User: What is the target, and where does the binder sit?

Model: It is a glycosyltransferase family 2 protein from Enterococcus innesii, possibly just one domain. A nanobody covers a patch of helices and neighbouring loops, where aromatic and aliphatic side chains lie among charged ones. All structures and outcomes here are a model's predictions, plausible but untested by experiment.

User: Here are the sequences, numbered sequentially rather than by an antibody scheme.

Target: MNKIAIVVLNYENYWDTIECLISLLEQKECNIEIIVIDNGSKNESIDYLKEFSDYPNITIISSPENLGFSQGNNIGIHYAIETLKIKKVFVLNNDTIIDDEFFFES

Starting nanobody: QVQLVESGGGLVQAGGSLRLSCAASGSISSIILMGWYRQAPGKQRELVATIFSSGSAEYADSVKGRFTISRDNAKNTVYLQMNSLKPEDTAVYYCRHVSLSGRNADTYWGQGTQVTVSS

The predicted pose of the binder on its target:
């Protein structure tokens, strides 16, 4: 089964990001690695996202500053390809909720 | 299969208080968060409050300062203290537990308890 990487960018709207993560983790039939980029949030984002840091398929990466949408996501894409050696990488908006039909159709 | 059981709902006059509780009937390991959602007729289910196992809590803006969420990790029980209730708080309130174990999450929902706030 081919592993896929999902990159999710967080900037201050951490509850959307958390619900996105939960929906991804509920996908039992997919071999998913999740990479969350906190793009220099000034609020409690990293504190809440770190609640997930002990889980084996979740990586939290913090930028010290907001690098914008493209550069922020590129941190996650680079990590997926170069560190995790995963070739199939998807970028999701943090307000996306994934269900089973999404992955079976793509 | 684990059941979540809500209690404490009912009819109350505006300005009153209710305390909801929700317990799991079976064993759920690795509960990362517990929470309350509500759904009024004709509306989508919305977040009311959640609380992480660490004690960190999040509230919808509409309930901040009036509602307090708490949890008892030993009993896998979540509570919602609802003060200064308003007619717009009328809804079915659903309990949620999210377990996160290994590489997987599971969400559990209760059947809901009706809260009705009369003027």
């Amino acid at each position: 089964m081919n592993k896929i990487a999902i990159v999710v960018l967080n900037y201050e709207n951490y509850w959307d990001t958390i619900e996105c993560l939960i929906s991804l983790l509920e996908q039992k039939e997919c071999n998913i690695e999740i990479i969350v980029i906190d793009n220099g949030s000034k609020n409690e984002s990293i504190d809440y996202l770190k609640e997930f840091s002990d889980y084996p398929n979740i990586t939290i990466i913090s930028s010290p500053e907001n690098l914008g949408f493209s550069q922020g996501n590129n941190i996650g894409i680079h990590y997926a390809i170069e560190t995790l050696k995963i070739k199939k990488v998807f970028v999701l908006n943090n307000d996306t909720i994934i269900d089973d039909e999404f992955f079976f159709e793509s | 299969q684990v059941q979540l059981v809500e209690s404490g709902g009912g009819l109350v006059q505006a300005g009153g208080s209710l305390r909801l509780s929700c317990a799991a009937s079976g064993s759920i390991s690795s509960i990362i968060l517990m929470g309350w959602y509500r759904q009024a007729p004709g509306k989508q289910r919305e977040l009311v409050a959640t609380i992480f196992s660490s004690g960190s809590a999040e509230y919808a803006d509409s309930v901040k300062g009036r509602f307090t969420i708490s949890r008892d990790n030993a009993k896998n029980t979540v509570y919602l203290q609802m003060n200064s209730l308003k007619p717009e708080d009328t809804a079915v309130y659903y309990c949620r537990h999210v377990s996160l174990s290994g590489r997987n999450a599971d969400t559990y929902w209760g059947q809901g308890t009706q809260v009705t706030v009369s003027s």

Each round mutates the incumbent, the best nanobody so far. What does Ile32Ala + Phe52Trp do?

Model: Binder Ile32, in CDR1, rests on target Glu51 and Phe52. The binder's own Phe52, in CDR2, touches both, plus target Trp15, Ile18 and Tyr48. Predicted affinity decreases sharply, and no reliable pose emerges. Alanine may leave a gap, or tryptophan may crowd the site.

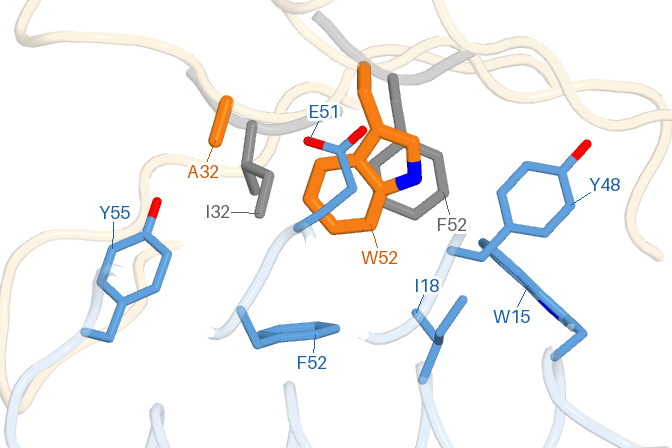
Ile32Ala + Phe52Trp near target Trp15, Tyr48 and Phe52, with old side chains gray, new ones orange and target residues blue. Each close-up shows one of several predicted models, with close polar atoms joined by dashes; the discussion ignores those that don't recur across predictions.

User: What about Phe52Tyr + Asp106Glu?

Model: Binder Phe52 sits in that aromatic cluster, while Asp106, in CDR3, forms a salt bridge with target Lys28. The pair is predicted to diminish binding greatly, again leaving the placement uncertain. A buried hydroxyl or an overlong acid could be responsible.

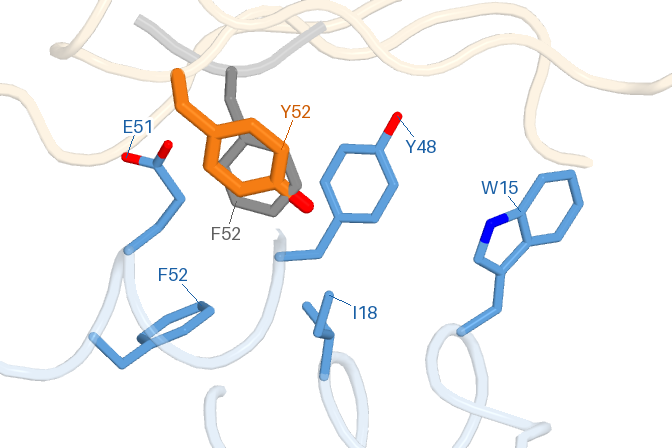
Phe52Tyr beside target Trp15, Ile18, Tyr48 and Phe52.

User: And Val98Phe?

Model: Binder Val98, in CDR3, lies against target Ile22. Predicted affinity decreases steeply. The model finds no dependable pose, perhaps because a ring cannot fit where valine does.

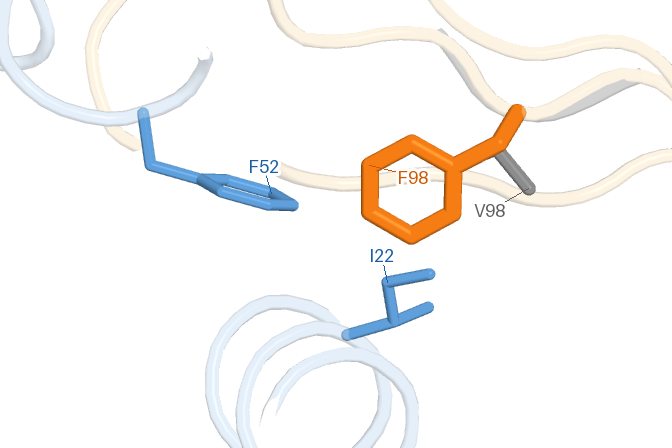
Val98Phe laid onto the earlier design's pose, with target Ile22 and Phe52.

User: How does Ser53Phe fare?

Model: Binder Ser53, in CDR2, only grazes target Glu51. Predicted affinity is about unchanged. The ring finds no lasting partner, and binder Ile32 loses contact with target Glu51.

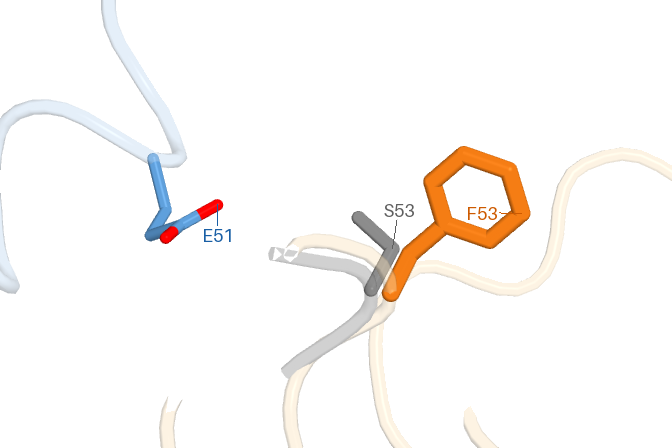
Ser53Phe near target Glu51.

User: And Ser53Tyr?

Model: It replaces the same marginal serine, and predicted binding holds level. Tyrosine makes no stable contact either, so this position probably lies outside the working interface.

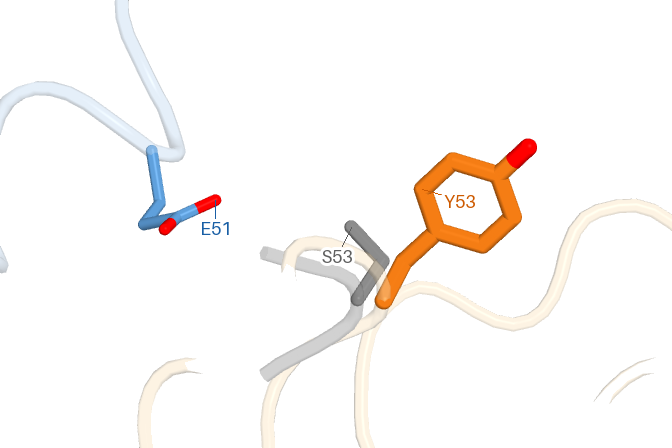
Ser53Tyr near target Glu51.

User: What happens with Ile32Thr + Phe52Leu?

Model: Both binder residues touch target Glu51 and Phe52, with the ring also reaching Trp15, Ile18 and Tyr48. Predicted affinity barely moves. Threonine keeps target Phe52, and leucine keeps Trp15, Ile18 and Tyr48, which may be enough packing, although hydrogen bonds to target Glu19 and Tyr48 disappear. The starting design remains the incumbent.

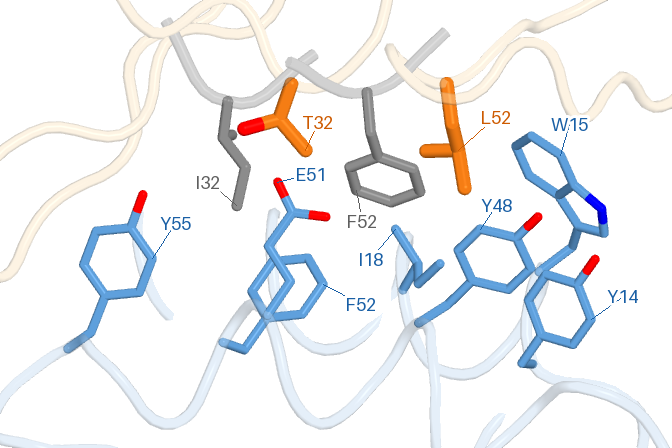
Ile32Thr + Phe52Leu among target Trp15, Ile18, Tyr48 and Phe52.

User: What about Leu100Phe + Gly102Ser?

Model: In CDR3, Leu100 contacts target Leu25, Phe52 and Tyr55, hydrogen bonding to the last through its backbone. Gly102 brushes target Tyr55 and Pro56. Little change in binding is predicted. Phenylalanine packs only against target Tyr55, and serine skims Pro56. New hydrogen bonds from binder Asn104 to the target backbone may offset the lost packing.

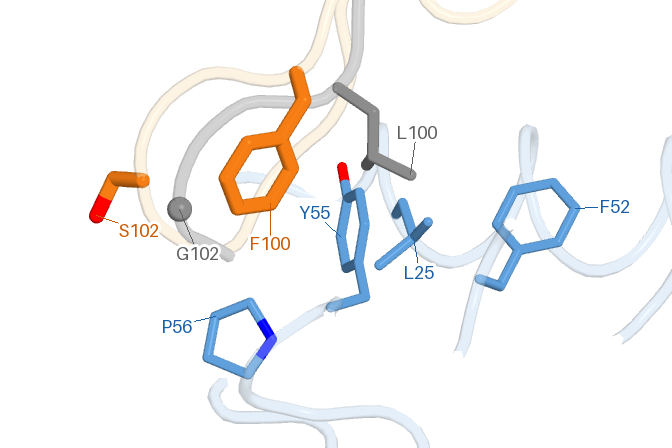
Leu100Phe + Gly102Ser near target Leu25, Phe52, Tyr55 and Pro56.

User: And Leu100Met?

Model: This replaces the same leucine against target Leu25, Phe52 and Tyr55. It is predicted to boost binding and becomes the incumbent. Methionine keeps target Leu25 and Tyr55, while binder Ile32 now reaches Tyr55 too. A flexible, unbranched chain may let both settle around that ring.

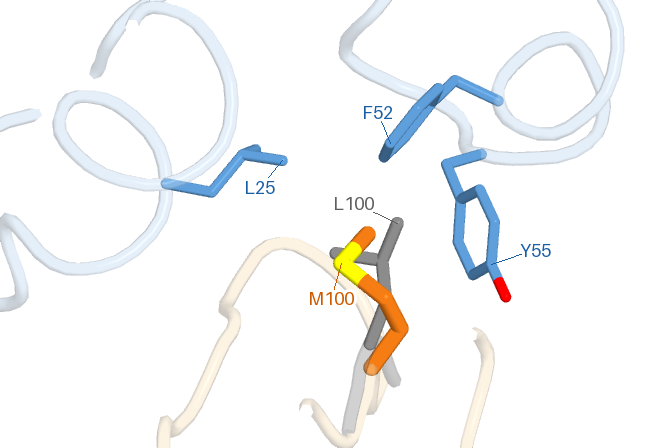
Leu100Met with target Leu25, Phe52 and Tyr55.

User: What does Ser56Leu + Asn104Tyr do?

Model: Binder Ser56, in CDR2, now makes only glancing contact with target Tyr48 and Glu51, and Asn104 rests on target Lys28. Predicted affinity increases, so both mutations carry forward. Leucine packs against target Tyr48 and Glu51, and tyrosine covers Gln27 and Lys28. Both plausibly bury more surface, including the carbon stretches of polar side chains, but their shares cannot be separated.

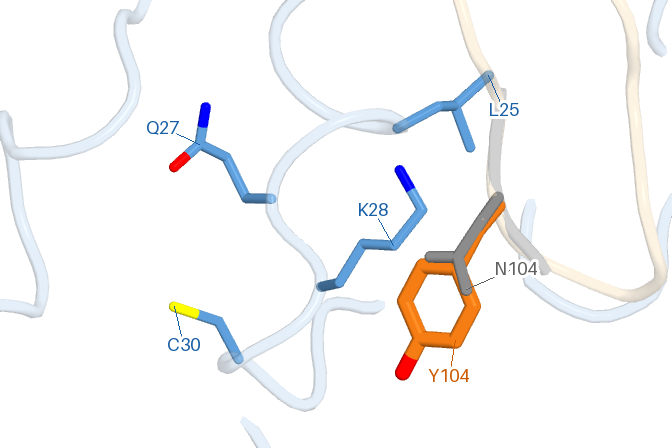
Asn104Tyr beside target Gln27 and Lys28.

User: How about Met100Val + Ala105Ile?

Model: Binder Met100 touches target Leu25 and Tyr55. Ala105 nestles against target Leu25, with backbone hydrogen bonds to it and Lys28. A large decrease in affinity is predicted. Valine keeps only target Tyr55, while isoleucine contacts Ile22, Leu25, Glu26 and Tyr55 but loses the Lys28 bond. Binder Arg103 also drops hydrogen bonds to target Asn31 and Ile32, suggesting that CDR3 is displaced.

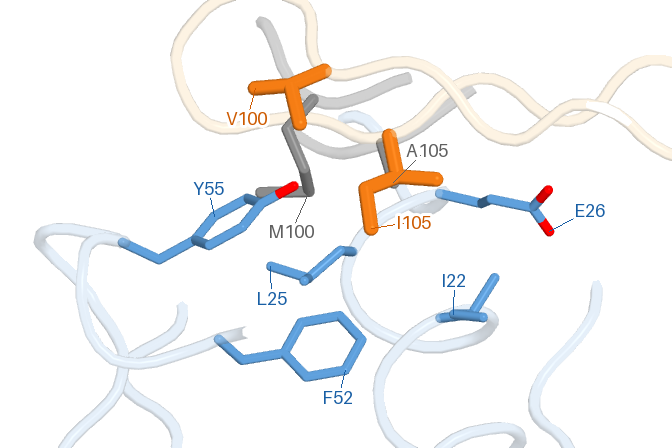
Met100Val + Ala105Ile near target Ile22, Leu25, Glu26 and Tyr55.

User: And Leu56Tyr?

Model: Binder Leu56 lies across target Tyr48 and Glu51. The mutation is predicted to diminish binding. Tyrosine keeps both partners and adds target Asp47, so the contacts alone do not explain the loss.

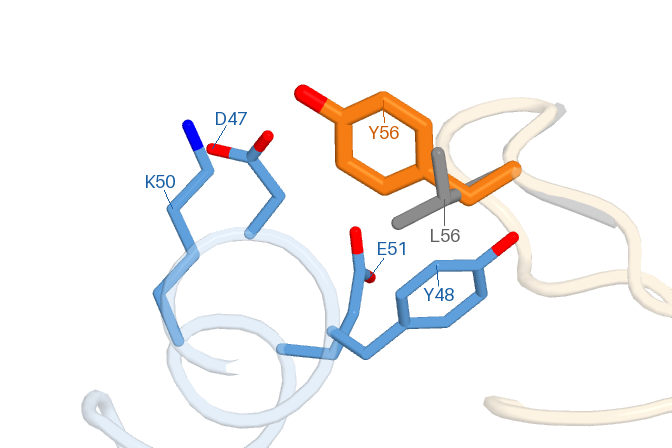
Leu56Tyr with target Asp47, Tyr48 and Glu51.

User: What about Phe52Thr?

Model: In the incumbent, binder Phe52 contacts target Trp15, Ile18, Glu51 and Phe52. Predicted affinity decreases. Threonine touches only target Tyr48 and Glu51. It is probably too small and polar to fill the hydrophobic site, even with a new hydrogen bond from binder Ser53 to target Glu51.

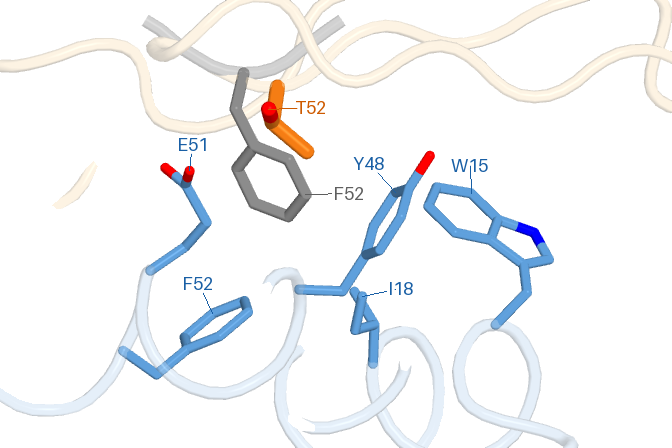
Phe52Thr among target Trp15, Ile18, Tyr48, Glu51 and Phe52.

User: And Gly102Ser alone?

Model: Binder Gly102 hardly reaches target Tyr55. Predicted binding stays much the same. Serine merely skims target Tyr55, Pro56 and Asn57, as expected at an interface edge.

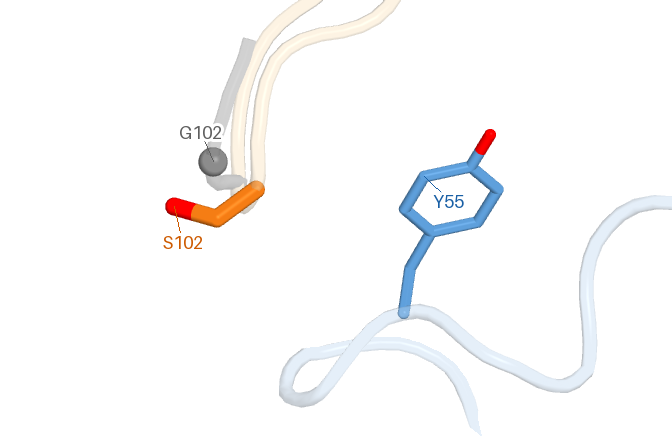
Gly102Ser near target Tyr55.

User: What does Asp106Asn do?

Model: Binder Asp106 pairs with the charge of target Lys28. Predicted affinity is essentially steady. Asparagine hydrogen bonds to the same lysine, so a neutral partner seems sufficient. The incumbent keeps aspartate.

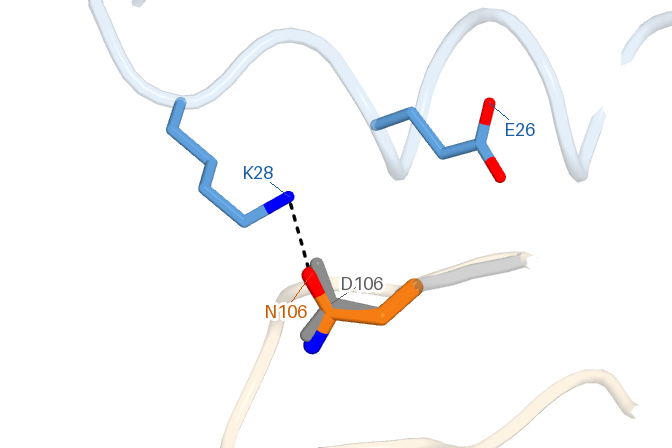
Asp106Asn near target Glu26 and Lys28.

User: How does Ser54Tyr + Leu56Ile fare?

Model: Binder Ser54, in CDR2, hydrogen bonds to target Glu51, and Leu56 packs on Tyr48 and Glu51. Together the mutations are predicted to diminish binding. Tyrosine leans on target Glu51 without that bond, and isoleucine now contacts Tyr14, Trp15 and Tyr48. Binder Leu33 and Leu47 lose target Trp15, suggesting a shifted pose.

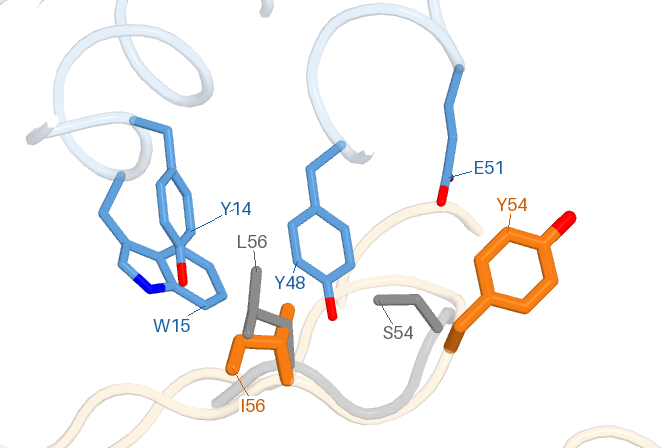
Ser54Tyr + Leu56Ile near target Tyr14, Trp15, Tyr48 and Glu51, with the old binder laid onto the new pose.

User: And Ser54Asn?

Model: This replaces the same hydrogen bond donor to target Glu51, and predicted affinity decreases. Asparagine keeps the bond and adds packing, while binder Arg103 loses a distant salt bridge to target Glu33. The spot may suit a small residue, though the local contacts give no clear reason.

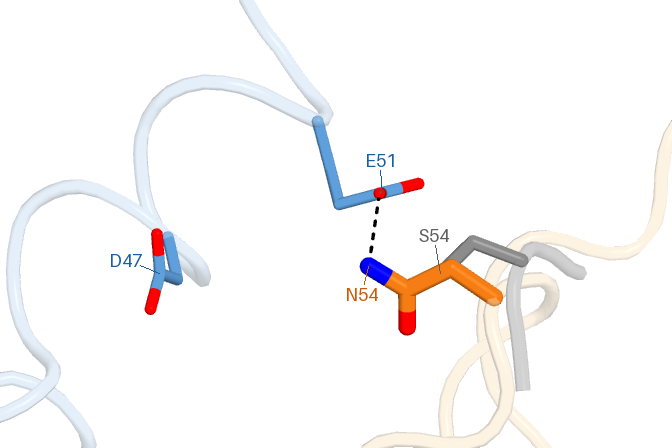
Ser54Asn near target Asp47 and Glu51.

User: What about Tyr104Phe?

Model: Binder Tyr104 covers target Gln27 and Lys28. No appreciable change in binding is predicted. Phenylalanine covers the same residues, so the hydroxyl appears dispensable. Tyrosine stays.

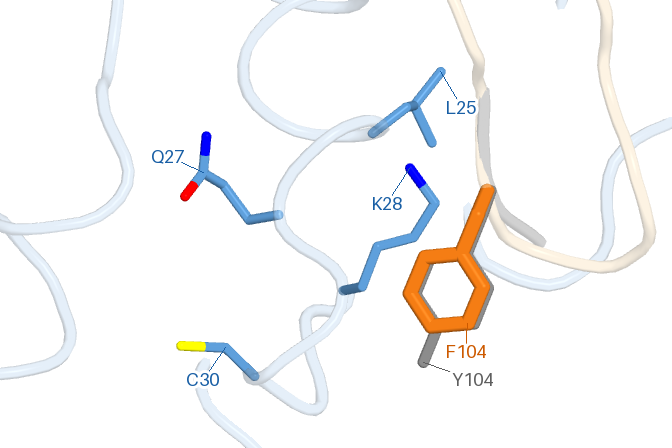
Tyr104Phe beside target Gln27 and Lys28.

User: And Ile32Lys + Ala57Thr?

Model: Binder Ile32 now rests on target Phe52 and Tyr55, while the backbone of Ala57, in CDR2, hydrogen bonds to target Tyr48. The pair is predicted to boost binding, giving a new incumbent. Lysine keeps both aromatic contacts, hydrogen bonds to the backbone of target Glu51 and forms a salt bridge with Asp54. Threonine preserves the backbone bond. Lysine's carbon stem and charged tip plausibly outweigh some packing lost elsewhere, though neither mutation is tested alone.

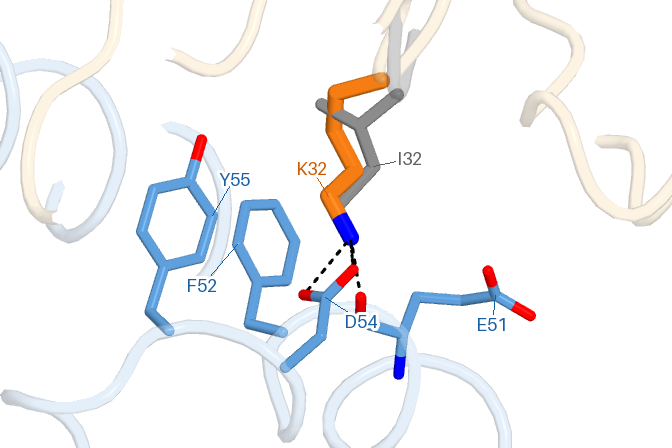
Ile32Lys with target Glu51, Phe52, Asp54 and Tyr55.

User: What does Phe52Leu + Val98Ala do?

Model: Binder Phe52 now touches target Trp15, Tyr48, Glu51 and Phe52, and Val98 touches target Ile22. Predicted affinity decreases. Leucine loses target Tyr48, alanine still meets Ile22, and binder Lys32 switches its salt bridge from target Asp54 to Glu51. Shrinking both residues may loosen the packing, but leucine was tolerated in another combination, so the blame is uncertain.

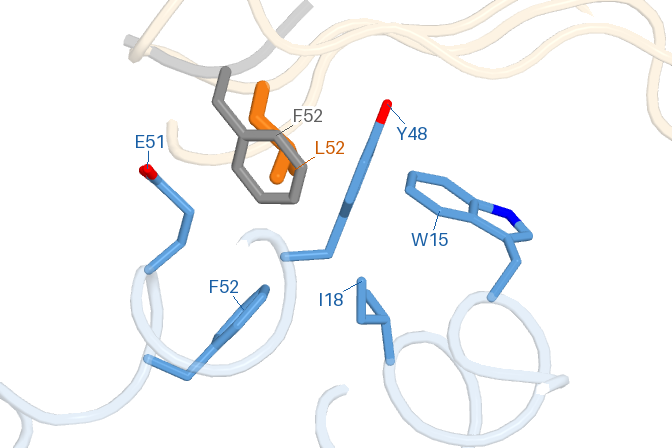
Phe52Leu among target Trp15, Tyr48, Glu51 and Phe52.

User: Which design is best overall?

Model: The incumbent carrying Ile32Lys + Ser56Leu + Ala57Thr + Leu100Met + Asn104Tyr. Its predicted affinity is far above the starting design's, and its interface is modelled with confidence.

Final nanobody: QVQLVESGGGLVQAGGSLRLSCAASGSISSIKLMGWYRQAPGKQRELVATIFSSGLTEYADSVKGRFTISRDNAKNTVYLQMNSLKPEDTAVYYCRHVSMSGRYADTYWGQGTQVTVSS

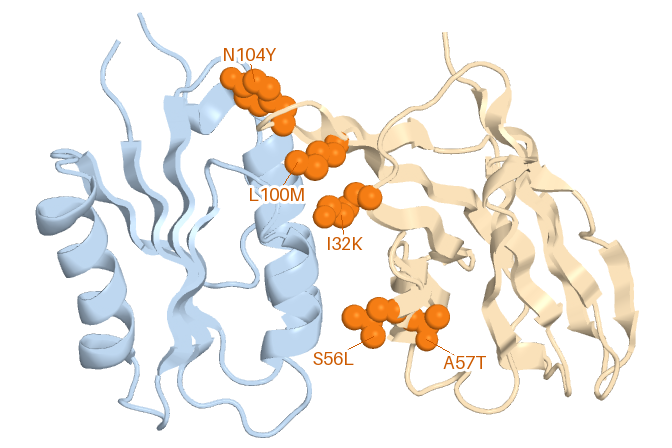
The final complex, with the target pale blue, the binder pale orange and side chains that differ from the start as orange spheres.

User: So what does this target want from a binder?

Model: The predictions favor closely fitted hydrophobic packing bordered by polar contacts. On the binder, that means phenylalanine at 52 against target Trp15, Tyr48 and Phe52, valine at 98 against Ile22, and methionine at 100 against Tyr55. As parts of successful pairs, they favor leucine at 56 on target Tyr48, an aromatic ring at 104 over Gln27 and Lys28, and lysine at 32 reaching Asp54.

Around these, binder Ser54 bonds to target Glu51, and Asp or Asn at 106 serves target Lys28. The best design also keeps binder Tyr37 and Arg96 on target Glu19, Glu58 on Tyr14, Arg103 on Glu33, Ala105 on Leu25 and Thr107 on Glu26, although of these only Ala105 is ever varied.

The predictions disfavor phenylalanine at binder position 98, threonine at 52, asparagine at 54 and tyrosine at 56. Larger rings at 52, and valine at 100 with isoleucine at 105, are suspect but appear only in pairs. The changes at 53 and 102 offer little, and touching more target residues does not by itself raise predicted affinity.